Target, a cold-shock domain (CSD) protein: MASGTVKWFNAEKGFGFIEQDGGGPDVFVHYSEIKGAGYRELHEGEHVTFDIGQGPKGPQAQNITRG

Starting antibody Fv: VH: EVQLVESGGGLVQPGGSLRLSCAASGFTFSDFNMNWVRQAPGKGLEWVGEILSKSYGYTTHYAESVKGRFTISRDDSKNSLYLQMNSLKTEDTAVYYCARLNIGPTKDGDDDDNKNPWGQGTTVTVSS VL: DIVMTQTPLSLSVTPGQPASISCKSSQSLEIDYGYNLLNWVLQKPGQSPQRLIYEASNRDSGVPDRFSGSGSGTDFTLKISRVEAEDVGVYYCMQFEEGRTFGQGTKLEIK

Structure prediction before any mutation:
Amino acid sequence: MASGTVKWFNAEKGFGFIEQDGGGPDVFVHYSEIKGAGYRELHEGEHVTFDIGQGPKGPQAQNITRG
Amino acid sequence: EVQLVESGGGLVQPGGSLRLSCAASGFTFSDFNMNWVRQAPGKGLEWVGEILSKSYGYTTHYAESVKGRFTISRDDSKNSLYLQMNSLKTEDTAVYYCARLNIGPTKDGDDDDNKNPWGQGTTVTVSS
Amino acid sequence: DIVMTQTPLSLSVTPGQPASISCKSSQSLEIDYGYNLLNWVLQKPGQSPQRLIYEASNRDSGVPDRFSGSGSGTDFTLKISRVEAEDVGVYYCMQFEEGRTFGQGTKLEIK
């Protein structure tokens, strides 16, 4: 379980990046990994918790929860 | 029930202007990005442009074919989407639809917010 | 602008037989993380267009499993394993890498 702040999210394409708490590389987020009863979208500055998966292009966020 | 209803279509001469409206009901309009799509007679669908929700600052984007001539706006207090069309050309002749065009499901489960409703369309004819 | 090219533009299919629709884009629609920014939409007669397949291969809720999407980059395919009467309509691919662009549409009819 990791946490971070949404750096940016492109609502038209459904993806963006999270800046990890405590440093480390930015983590890719796809809208399909956003969990909960809300909309599958994120906004710059939102705080999120997530699992880090390993993709071929670097770390990727999974099971993203707002708050 | 989710509804989108377009109005304001008609016959106009080349170089003229026309303003289309779309009335939305049955969902929280301010939460959604909204789109205009058109279909010329005997042709397929053509995206005209979009206006993003309030949370994305109402940013607009346009197809190249209409950029500089068409303006999309919205009034969330009236649940309304607008298309201002200026410098109209004969190739703008089409049925114009307002629509949601979410790229994928936006909520868990079977929710109306996951669907992409379209209106019935309003016809614009540009001819001399 | 990204050009989307569908083939064929028209299909006439005997019920129970397969159908296949090709969609080619002038630019790659694959982003660095393996997602393809391409949807399939169906407009049935007298109805609004509805999303069928999102991001190349994901069936939308309520879409029968006889529909499948595949492909990546510039080449995409929609397949129907067994065409049924309810499948008639016009199928569009739509890119969303840069604005939105529909293909020309493929009209599916029952023979």
């Amino acid at each position: 379980m990791a946490s971070g702040t949404v750096k940016w999210f492109n609502a038209e394409k459904g993806f963006g990046f999270i800046e990890q708490d405590g440093g480390g590389p930015d983590v890719f987020v796809h809208y399909s990994e956003i969990k909960g009863a809300g909309y599958r979208e994120l906004h710059e500055g939102e705080h999120v918790t997530f699992d880090i998966g390993q993709g071929p292009k670097g770390p990727q966020a999974q099971n993203i929860t707002r708050g | 029930e989710v509804q989108l209803v377009e109005s304001g279509g008609g016959l106009v001469q080349p170089g003229g202007s026309l303003r289309l409206s779309c009335a939305a009901s049955g969902f929280t309009f301010s939460d959604f990005n909204m789109n205009w799509v058109r279909q010329a007679p005997g042709k397929g669908l053509e995206w005209v442009g979009e206006i993003l929700s309030k949370s994305y600052g109402y940013t607009t984007h346009y197809a190249e074919s209409v950029k500089g001539r068409f303006t999309i706006s919205r009034d969330d207090s009236k649940n309304s989407l607008y298309l201002q069309m200026n410098s109209l050309k004969t190739e703008d002749t089409a049925v114009y639809y307002c629509a949601r065009l979410n790229i994928g499901p936006t909520k868990d489960g079977d929710d109306d917010d996951n669907k992409n409703p379209w209106g019935q369309g309003t016809t614009v004819t540009v001819s001399s | 602008d990204i050009v989307m090219t569908q083939t064929p533009l028209s299909l006439s299919v005997t019920p129970g037989q397969p159908a296949s629709i090709s969609c080619k884009s002038s630019q790659s629609l694959e982003i660095d993380y393996g997602y393809n920014l391409l949807n399939w939409v169906l407009q049935k007669p007298g109805q609004s267009p509805q999303r069928l397949i999102y991001e190349a291969s994901n069936r939308d809720s309520g879409v029968p499993d006889r529909f499948s999407g595949s492909g990546s980059g510039t080449d995409f395919t929609l397949k129907i394993s067994r065409v049924e009467a309810e499948d008639v309509g016009v199928y569009y691919c739509m890119q969303f890498e840069e604005g939105r662009t529909f293909g020309q549409g493929t009209k599916l009819e029952i023979k």

The site includes an aromatic patch (F15, F17, F28, H30), a loop carrying E12 and K13, and the stretch from Y31 to H43. Target residues have no prefix, while H: and L: mark the antibody's heavy and light chains, each numbered sequentially. Every structure and binding verdict here comes from computation, not experiment. Each mutant is built on and compared with the running best, initially the starting design.

## Mutant 1

Problem: L:D32 has no stable contact with the target. What does lengthening it with L:D32E do?

Solution: The swap is predicted to be neutral and is not kept. The glutamate only grazes F17 and F28, whose rings probably offer an acid little.

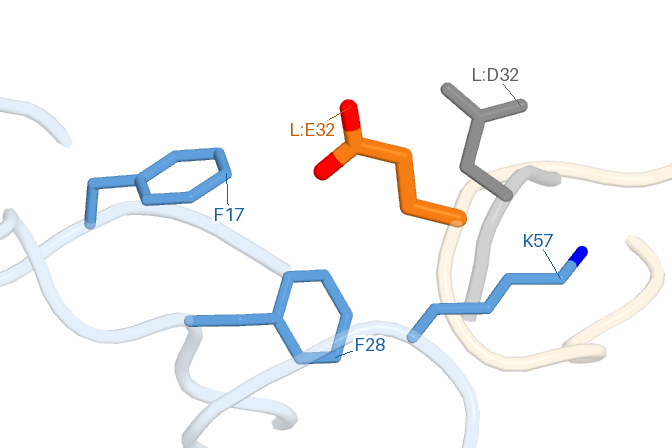
L:D32E near F17, F28 and K57, with the old side chain gray, the new one orange and target residues blue. These views use one predicted model apiece and draw its polar contacts as dashes; the text goes by what most predictions agree on, which may be fewer bonds.

## Mutant 2

Problem: H:D31 hydrogen-bonds to Y39, H:K107 lies against G38 and Y39, and L:Y35 contacts F28, H30 and Q60. How does H:D31I+H:K107A+L:Y35Q fare?

Solution: The modelled interaction gets weaker. No reliable bound structure emerges, and although each swap could disrupt existing contacts, none can be singled out.

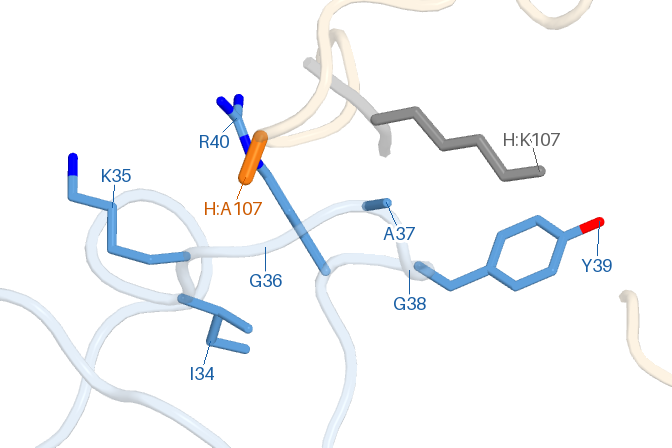
H:K107A overlaid on the earlier design's pose, beside target residues I34 to R40.

## Mutant 3

Problem: What if H:K107T alone shortens the CDR-H3 lysine resting on G38 and Y39?

Solution: The change is predicted to be harmless, but without a gain it is dropped. Threonine just brushes A37, G38 and R40, suggesting that the lysine's original packing is dispensable.

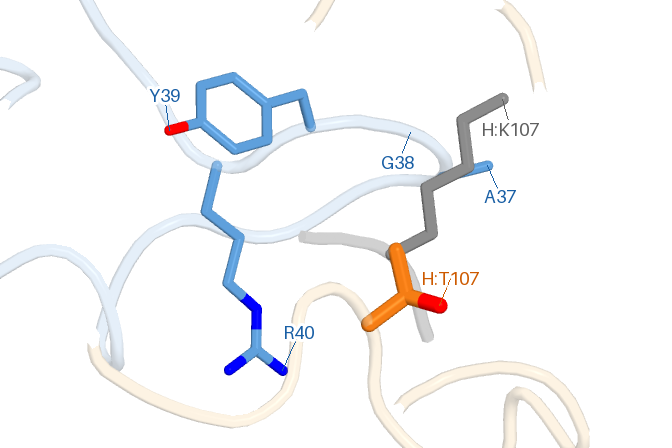
H:K107T with A37, G38, Y39 and R40.

## Mutant 4

Problem: H:T106 in CDR-H3 shares a backbone hydrogen bond with R40. What follows from H:T106G?

Solution: The modelled interaction stays level. Glycine makes only faint contact with Y31, S32 and R40, while H:K107 gains a backbone hydrogen bond with S32 and a salt bridge with E33. A more flexible loop may be trading one attachment for another.

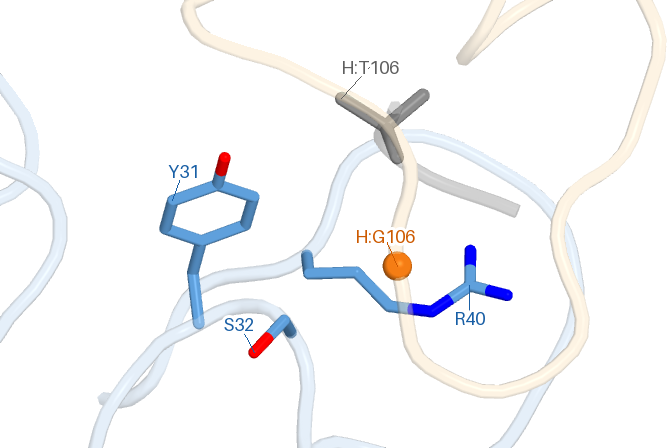
H:T106G near Y31, S32 and R40, with the old binder overlaid on the new pose.

## Mutant 5

Problem: L:Y35 in CDR-L1 sits against F28 and H30 and hydrogen-bonds to Q60. What is the effect of L:Y35T?

Solution: It is computed to be unfavorable. The resulting pose is uncertain, but threonine is probably too short to cover the aromatic patch as tyrosine does.

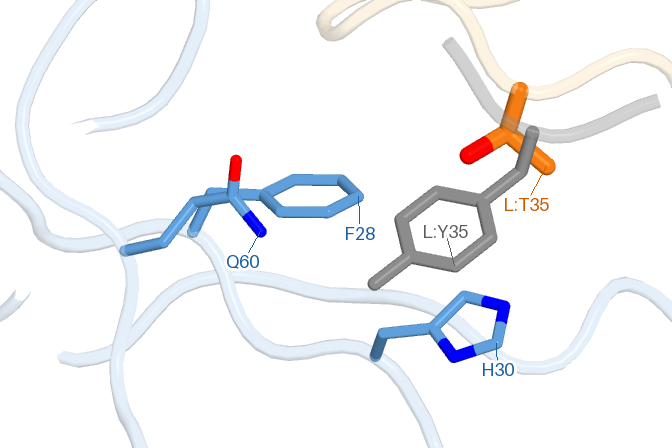
L:Y35T with F28, H30 and Q60.

## Mutant 6

Problem: L:E97 in CDR-L3 holds K13 through a salt bridge and a backbone hydrogen bond. What does L:E97S do?

Solution: The predicted effect is neutral. Serine keeps the backbone bond and loses the salt bridge, so the charge pair seems to add little in this design.

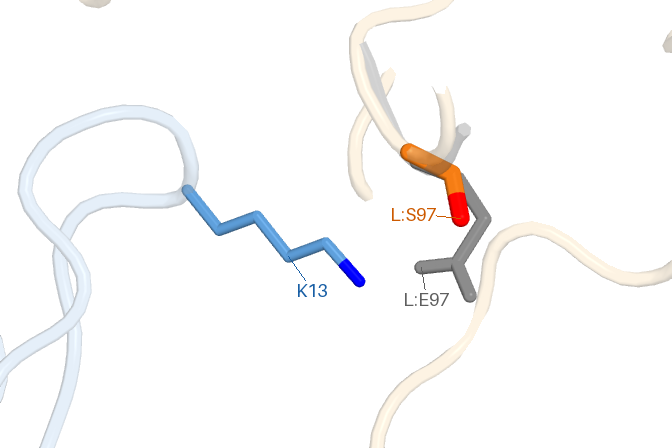
L:E97S beside K13.

## Mutant 7

Problem: H:F32 rests on Y39, H:T106 bonds to the R40 backbone, and L:Y35 meets F28, H30 and Q60. How does H:F32H+H:T106A+L:Y35F compare?

Solution: The combination is predicted to be harmless, though no improvement. H:H32 still meets Y39, H:A106 lies against R40, and L:F35 stays on F28 and H30 without the Q60 bond. At L:35, the ring likely matters more than the hydroxyl.

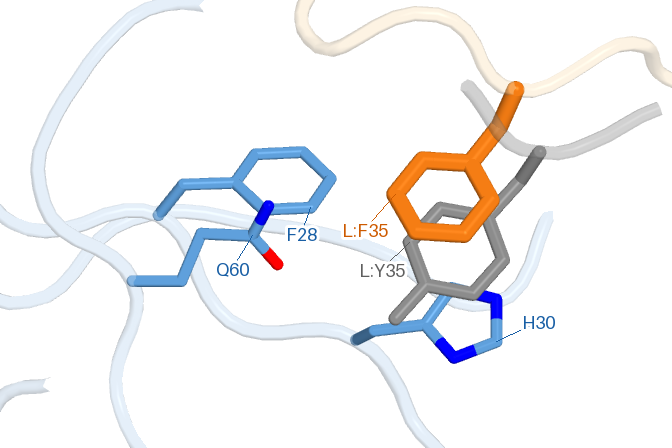
L:Y35F with F28, H30 and Q60.

## Mutant 8

Problem: L:R100 in CDR-L3 makes only glancing contact with E12. What happens with L:R100W?

Solution: The predicted effect is negative, and the binder cannot be placed reliably. Losing so faint a contact hardly explains this. Arginine may help offset the negative charges of E12 and nearby H:E50, or tryptophan may simply not fit.

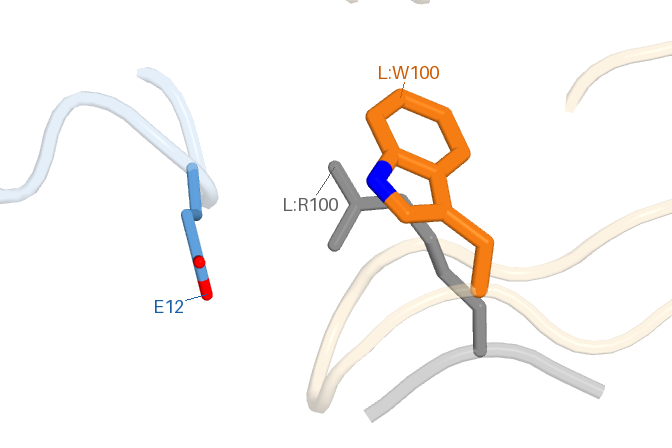
L:R100W beside E12.

## Mutant 9

Problem: H:F32 touches Y39, L:Y33 lies against F17, F28 and K57, and L:Y35 contacts F28, H30 and Q60. What comes of H:F32W+L:Y33F+L:Y35T?

Solution: The modelled interaction gets weaker, with no dependable pose to inspect. L:Y35T is a plausible cause, given mutant 5, but the other swaps may contribute.

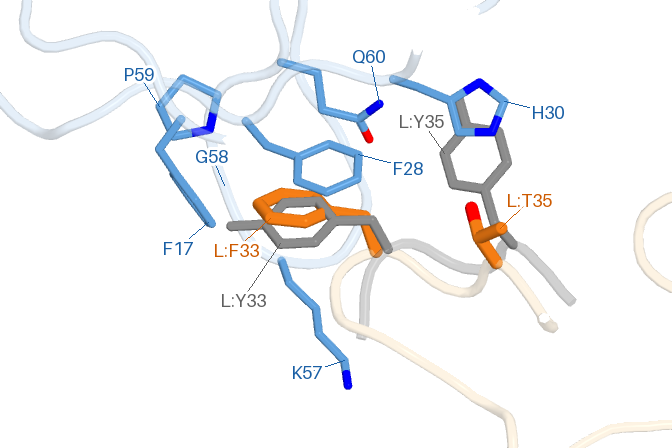
L:Y33F+L:Y35T near F17, F28, H30, K57 and Q60.

## Mutant 10

Problem: H:Y56 in CDR-H2 contacts A11, E41 and H43 and bonds to the L42 backbone. H:G104 skims Y31, and L:Y35 covers F28 and H30. What does H:Y56T+H:G104D+L:Y35M do?

Solution: It is predicted to be harmful, and its contacts remain uncertain. Removing aromatic rings may cost packing, and replacing glycine may strain CDR-H3, but these effects cannot be separated.

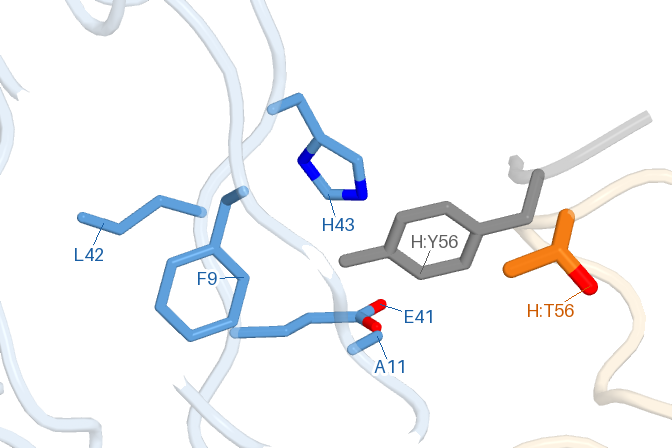
H:Y56T with F9, A11, E41, L42 and H43.

## Mutant 11

Problem: H:D31 bonds to Y39, H:Y56 meets A11 and E41 to H43, and L:Y35 sits on the aromatic patch. How does H:D31W+H:Y56H+L:Y35T fare?

Solution: The modelled interaction is about unchanged. H:W31 rests on Y39, while H:H56 only grazes F9 and L:T35 hardly reaches H30. Since L:Y35T alone is computed to be unfavorable, something appears to compensate, possibly the tryptophan.

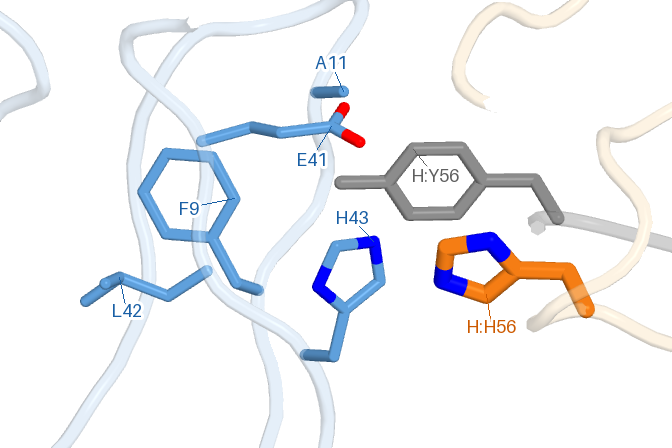
H:Y56H with F9, A11, E41, L42 and H43.

## Mutant 12

Problem: L:F96 in CDR-L3 lightly brushes E12 and K13. What does a positive charge from L:F96R do?

Solution: The swap is computed to be neutral. Arginine's contacts are just as faint. Elsewhere H:K107 gains a salt bridge with E33, while K13 loses its packing with H:I103 and its backbone bond from L:E97, changes that may cancel.

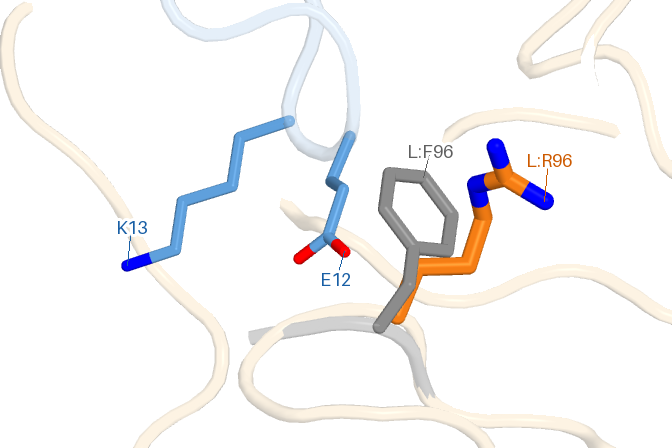
L:F96R near E12 and K13.

## Mutant 13

Problem: H:I103 in CDR-H3 nestles against K13 and Y31. What is the effect of H:I103R?

Solution: It is computed to be unfavorable, so the starting design is still the running best. No trustworthy pose results, but arginine plausibly disrupts nonpolar packing and brings a like charge near K13.

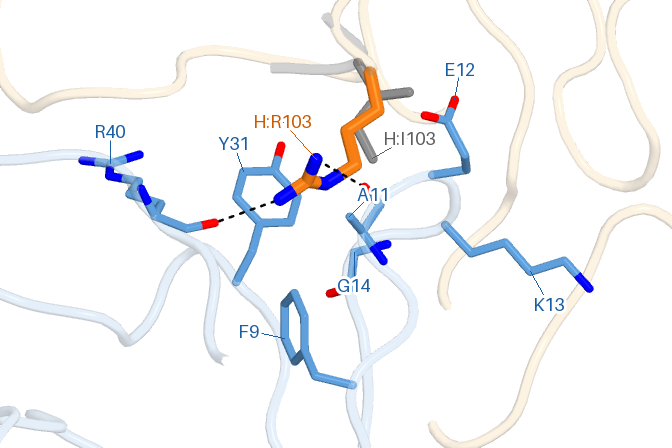
H:I103R among target residues including E12, K13, Y31 and R40.

## Mutant 14

Problem: H:N33 in CDR-H1 has marginal contact with A11. What happens with H:N33L?

Solution: The modelled interaction gets much stronger, and this mutant becomes the running best. Leucine packs against E12, H:Y56 gains a hydrogen bond to the F9 backbone, and H:T106 settles against Y31 and S32. A nonpolar side chain of similar size probably suits the carbon stem of E12 and may help seat the neighboring loops.

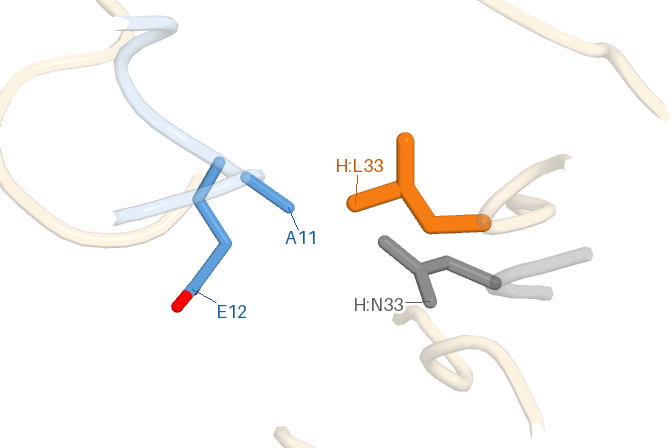
H:N33L beside A11 and E12.

## Mutant 15

Problem: H:Y56 now bonds to the backbones of F9 and L42 and lies against A11, E41 and H43. What does H:Y56R do?

Solution: The predicted effect is negative. Arginine keeps the backbone bonds and forms a salt bridge with E41, and H:S55 gains a hydrogen bond to H43. However, the ring's packing disappears, as do the contacts of H:T106 with Y31 and H:K107 with E33, and a salt bridge from H:D113 to R40. These losses may outweigh the gains.

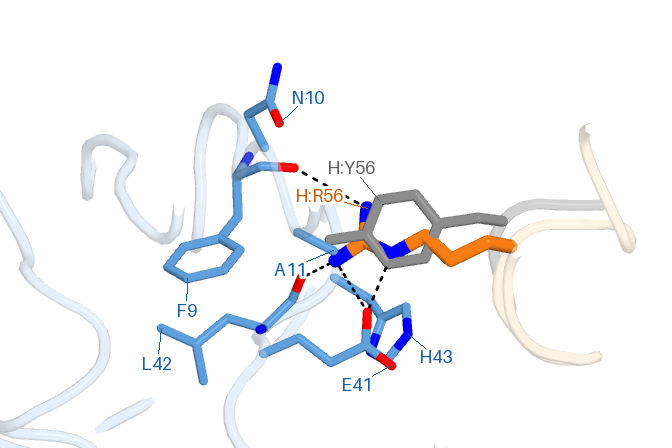
H:Y56R near F9, A11, E41, L42 and H43.

## Mutant 16

Problem: In the running best, H:Y56 has those same partners, H:T106 touches Y31, S32 and R40, and H:N114 in CDR-H3 has no lasting target contact. How does H:Y56R+H:T106G+H:N114D fare?

Solution: The combination is predicted to be helpful and joins H:N33L in the running best. H:R56 keeps the backbone bonds, pairs with E41 and rests on A11, while H:G106 only skims S32 and R40. H:D114 and H:D108 form salt bridges with R40 as H:D113 shifts to G38. H:S55 gains a bond to H43, and H:S53 loses its bond to E41.

Glycine may let the loop gather its acids around R40. No swap earns the credit alone, but the contrast with mutant 15 suggests that the CDR-H3 pair more than offsets the arginine's cost.

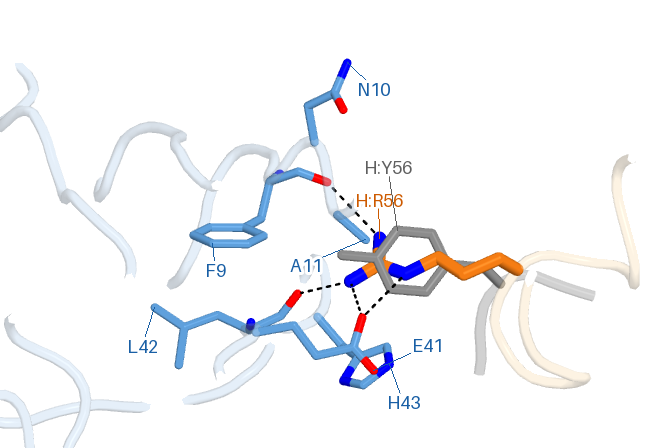
H:Y56R within the combined mutant, near F9, A11, E41, L42 and H43.

## Mutant 17

Problem: H:D31 now grazes Y39 and E41, H:S55 hydrogen-bonds to H43, and H:D114 pairs with R40. What follows from H:D31T+H:S55Y+H:D114N?

Solution: The modelled interaction gets weaker, and the swaps are dropped. H:T31 remains peripheral, H:Y55 touches H43 without a hydrogen bond, and H:N114 offers R40 a hydrogen bond instead of a salt bridge. Packing of H:E50 against E12 and H:R56 against A11 is also lost. The diminished polar contacts may be responsible, though no swap is isolated.

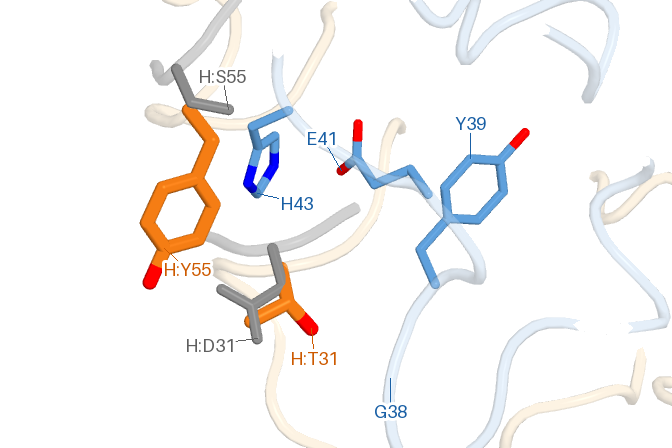
H:S55Y+H:D31T with G38, Y39, E41 and H43.

## Mutant 18

Problem: H:F32 lies against G38 and Y39, L:E97 pairs with K13, and L:R100 brushes E12. What does H:F32H+L:E97S+L:R100M do?

Solution: It is computed to be strongly unfavorable. H:H32 retains only Y39, L:S97 keeps just the backbone bond to K13, and L:M100 has no stable target contact. These modest losses do not fully explain so large a drop. The first two swaps appear in neutral mutants of the starting design, which, with mutant 8, casts suspicion on losing L:R100. The changed background or the combination could also be responsible.

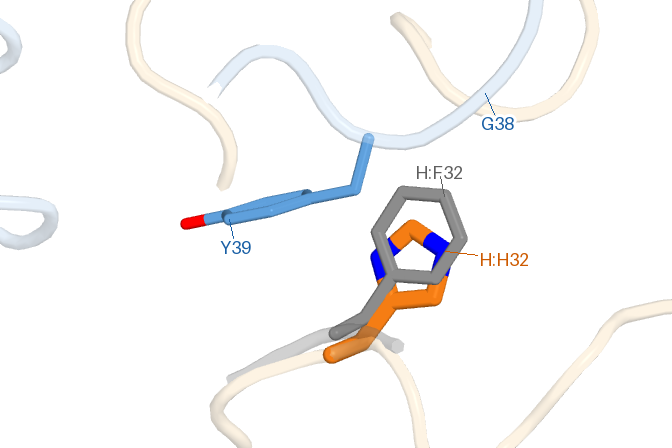
H:F32H beside G38 and Y39.

## What the predictions favor

The overall best is mutant 16, which carries H:N33L+H:Y56R+H:T106G+H:N114D. Its modelled interaction is much stronger than the starting design's, and its interface is predicted with confidence.

Final design: VH: EVQLVESGGGLVQPGGSLRLSCAASGFTFSDFLMNWVRQAPGKGLEWVGEILSKSRGYTTHYAESVKGRFTISRDDSKNSLYLQMNSLKTEDTAVYYCARLNIGPGKDGDDDDDKNPWGQGTTVTVSS VL: DIVMTQTPLSLSVTPGQPASISCKSSQSLEIDYGYNLLNWVLQKPGQSPQRLIYEASNRDSGVPDRFSGSGSGTDFTLKISRVEAEDVGVYYCMQFEEGRTFGQGTKLEIK

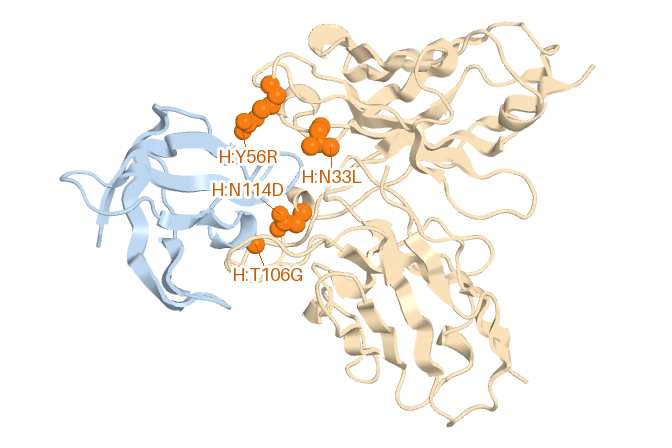
The whole final complex, with the target pale blue, the binder pale orange and side chains that differ from the start as orange spheres.

On the target's aromatic patch, the predictions favor nonpolar and aromatic side chains: L:I31 against F15, L:Y33 against F17 and F28, and a ring at L:35 over F28 and H30. Around E12 and K13 they favor aliphatic packing from H:L33, the clearest single gain, and H:I103. Polar contacts frame this packing, with H:H61 bonding to E12, L:E97 to K13, and L:E55 to H30 and Y31.

Along the stretch from Y31 to H43, the favored arrangement places H:F32 on Y39, the acids H:D108 and H:D114 at R40, and the small hydrogen-bonding H:S55 at H43. H:R56 pairs with E41, but is favored only in the company of H:G106 and H:D114.

The predictions argue against arginine at H:103, removing the L:35 ring without compensation and, more tentatively, replacing L:R100, however slight its contact looks.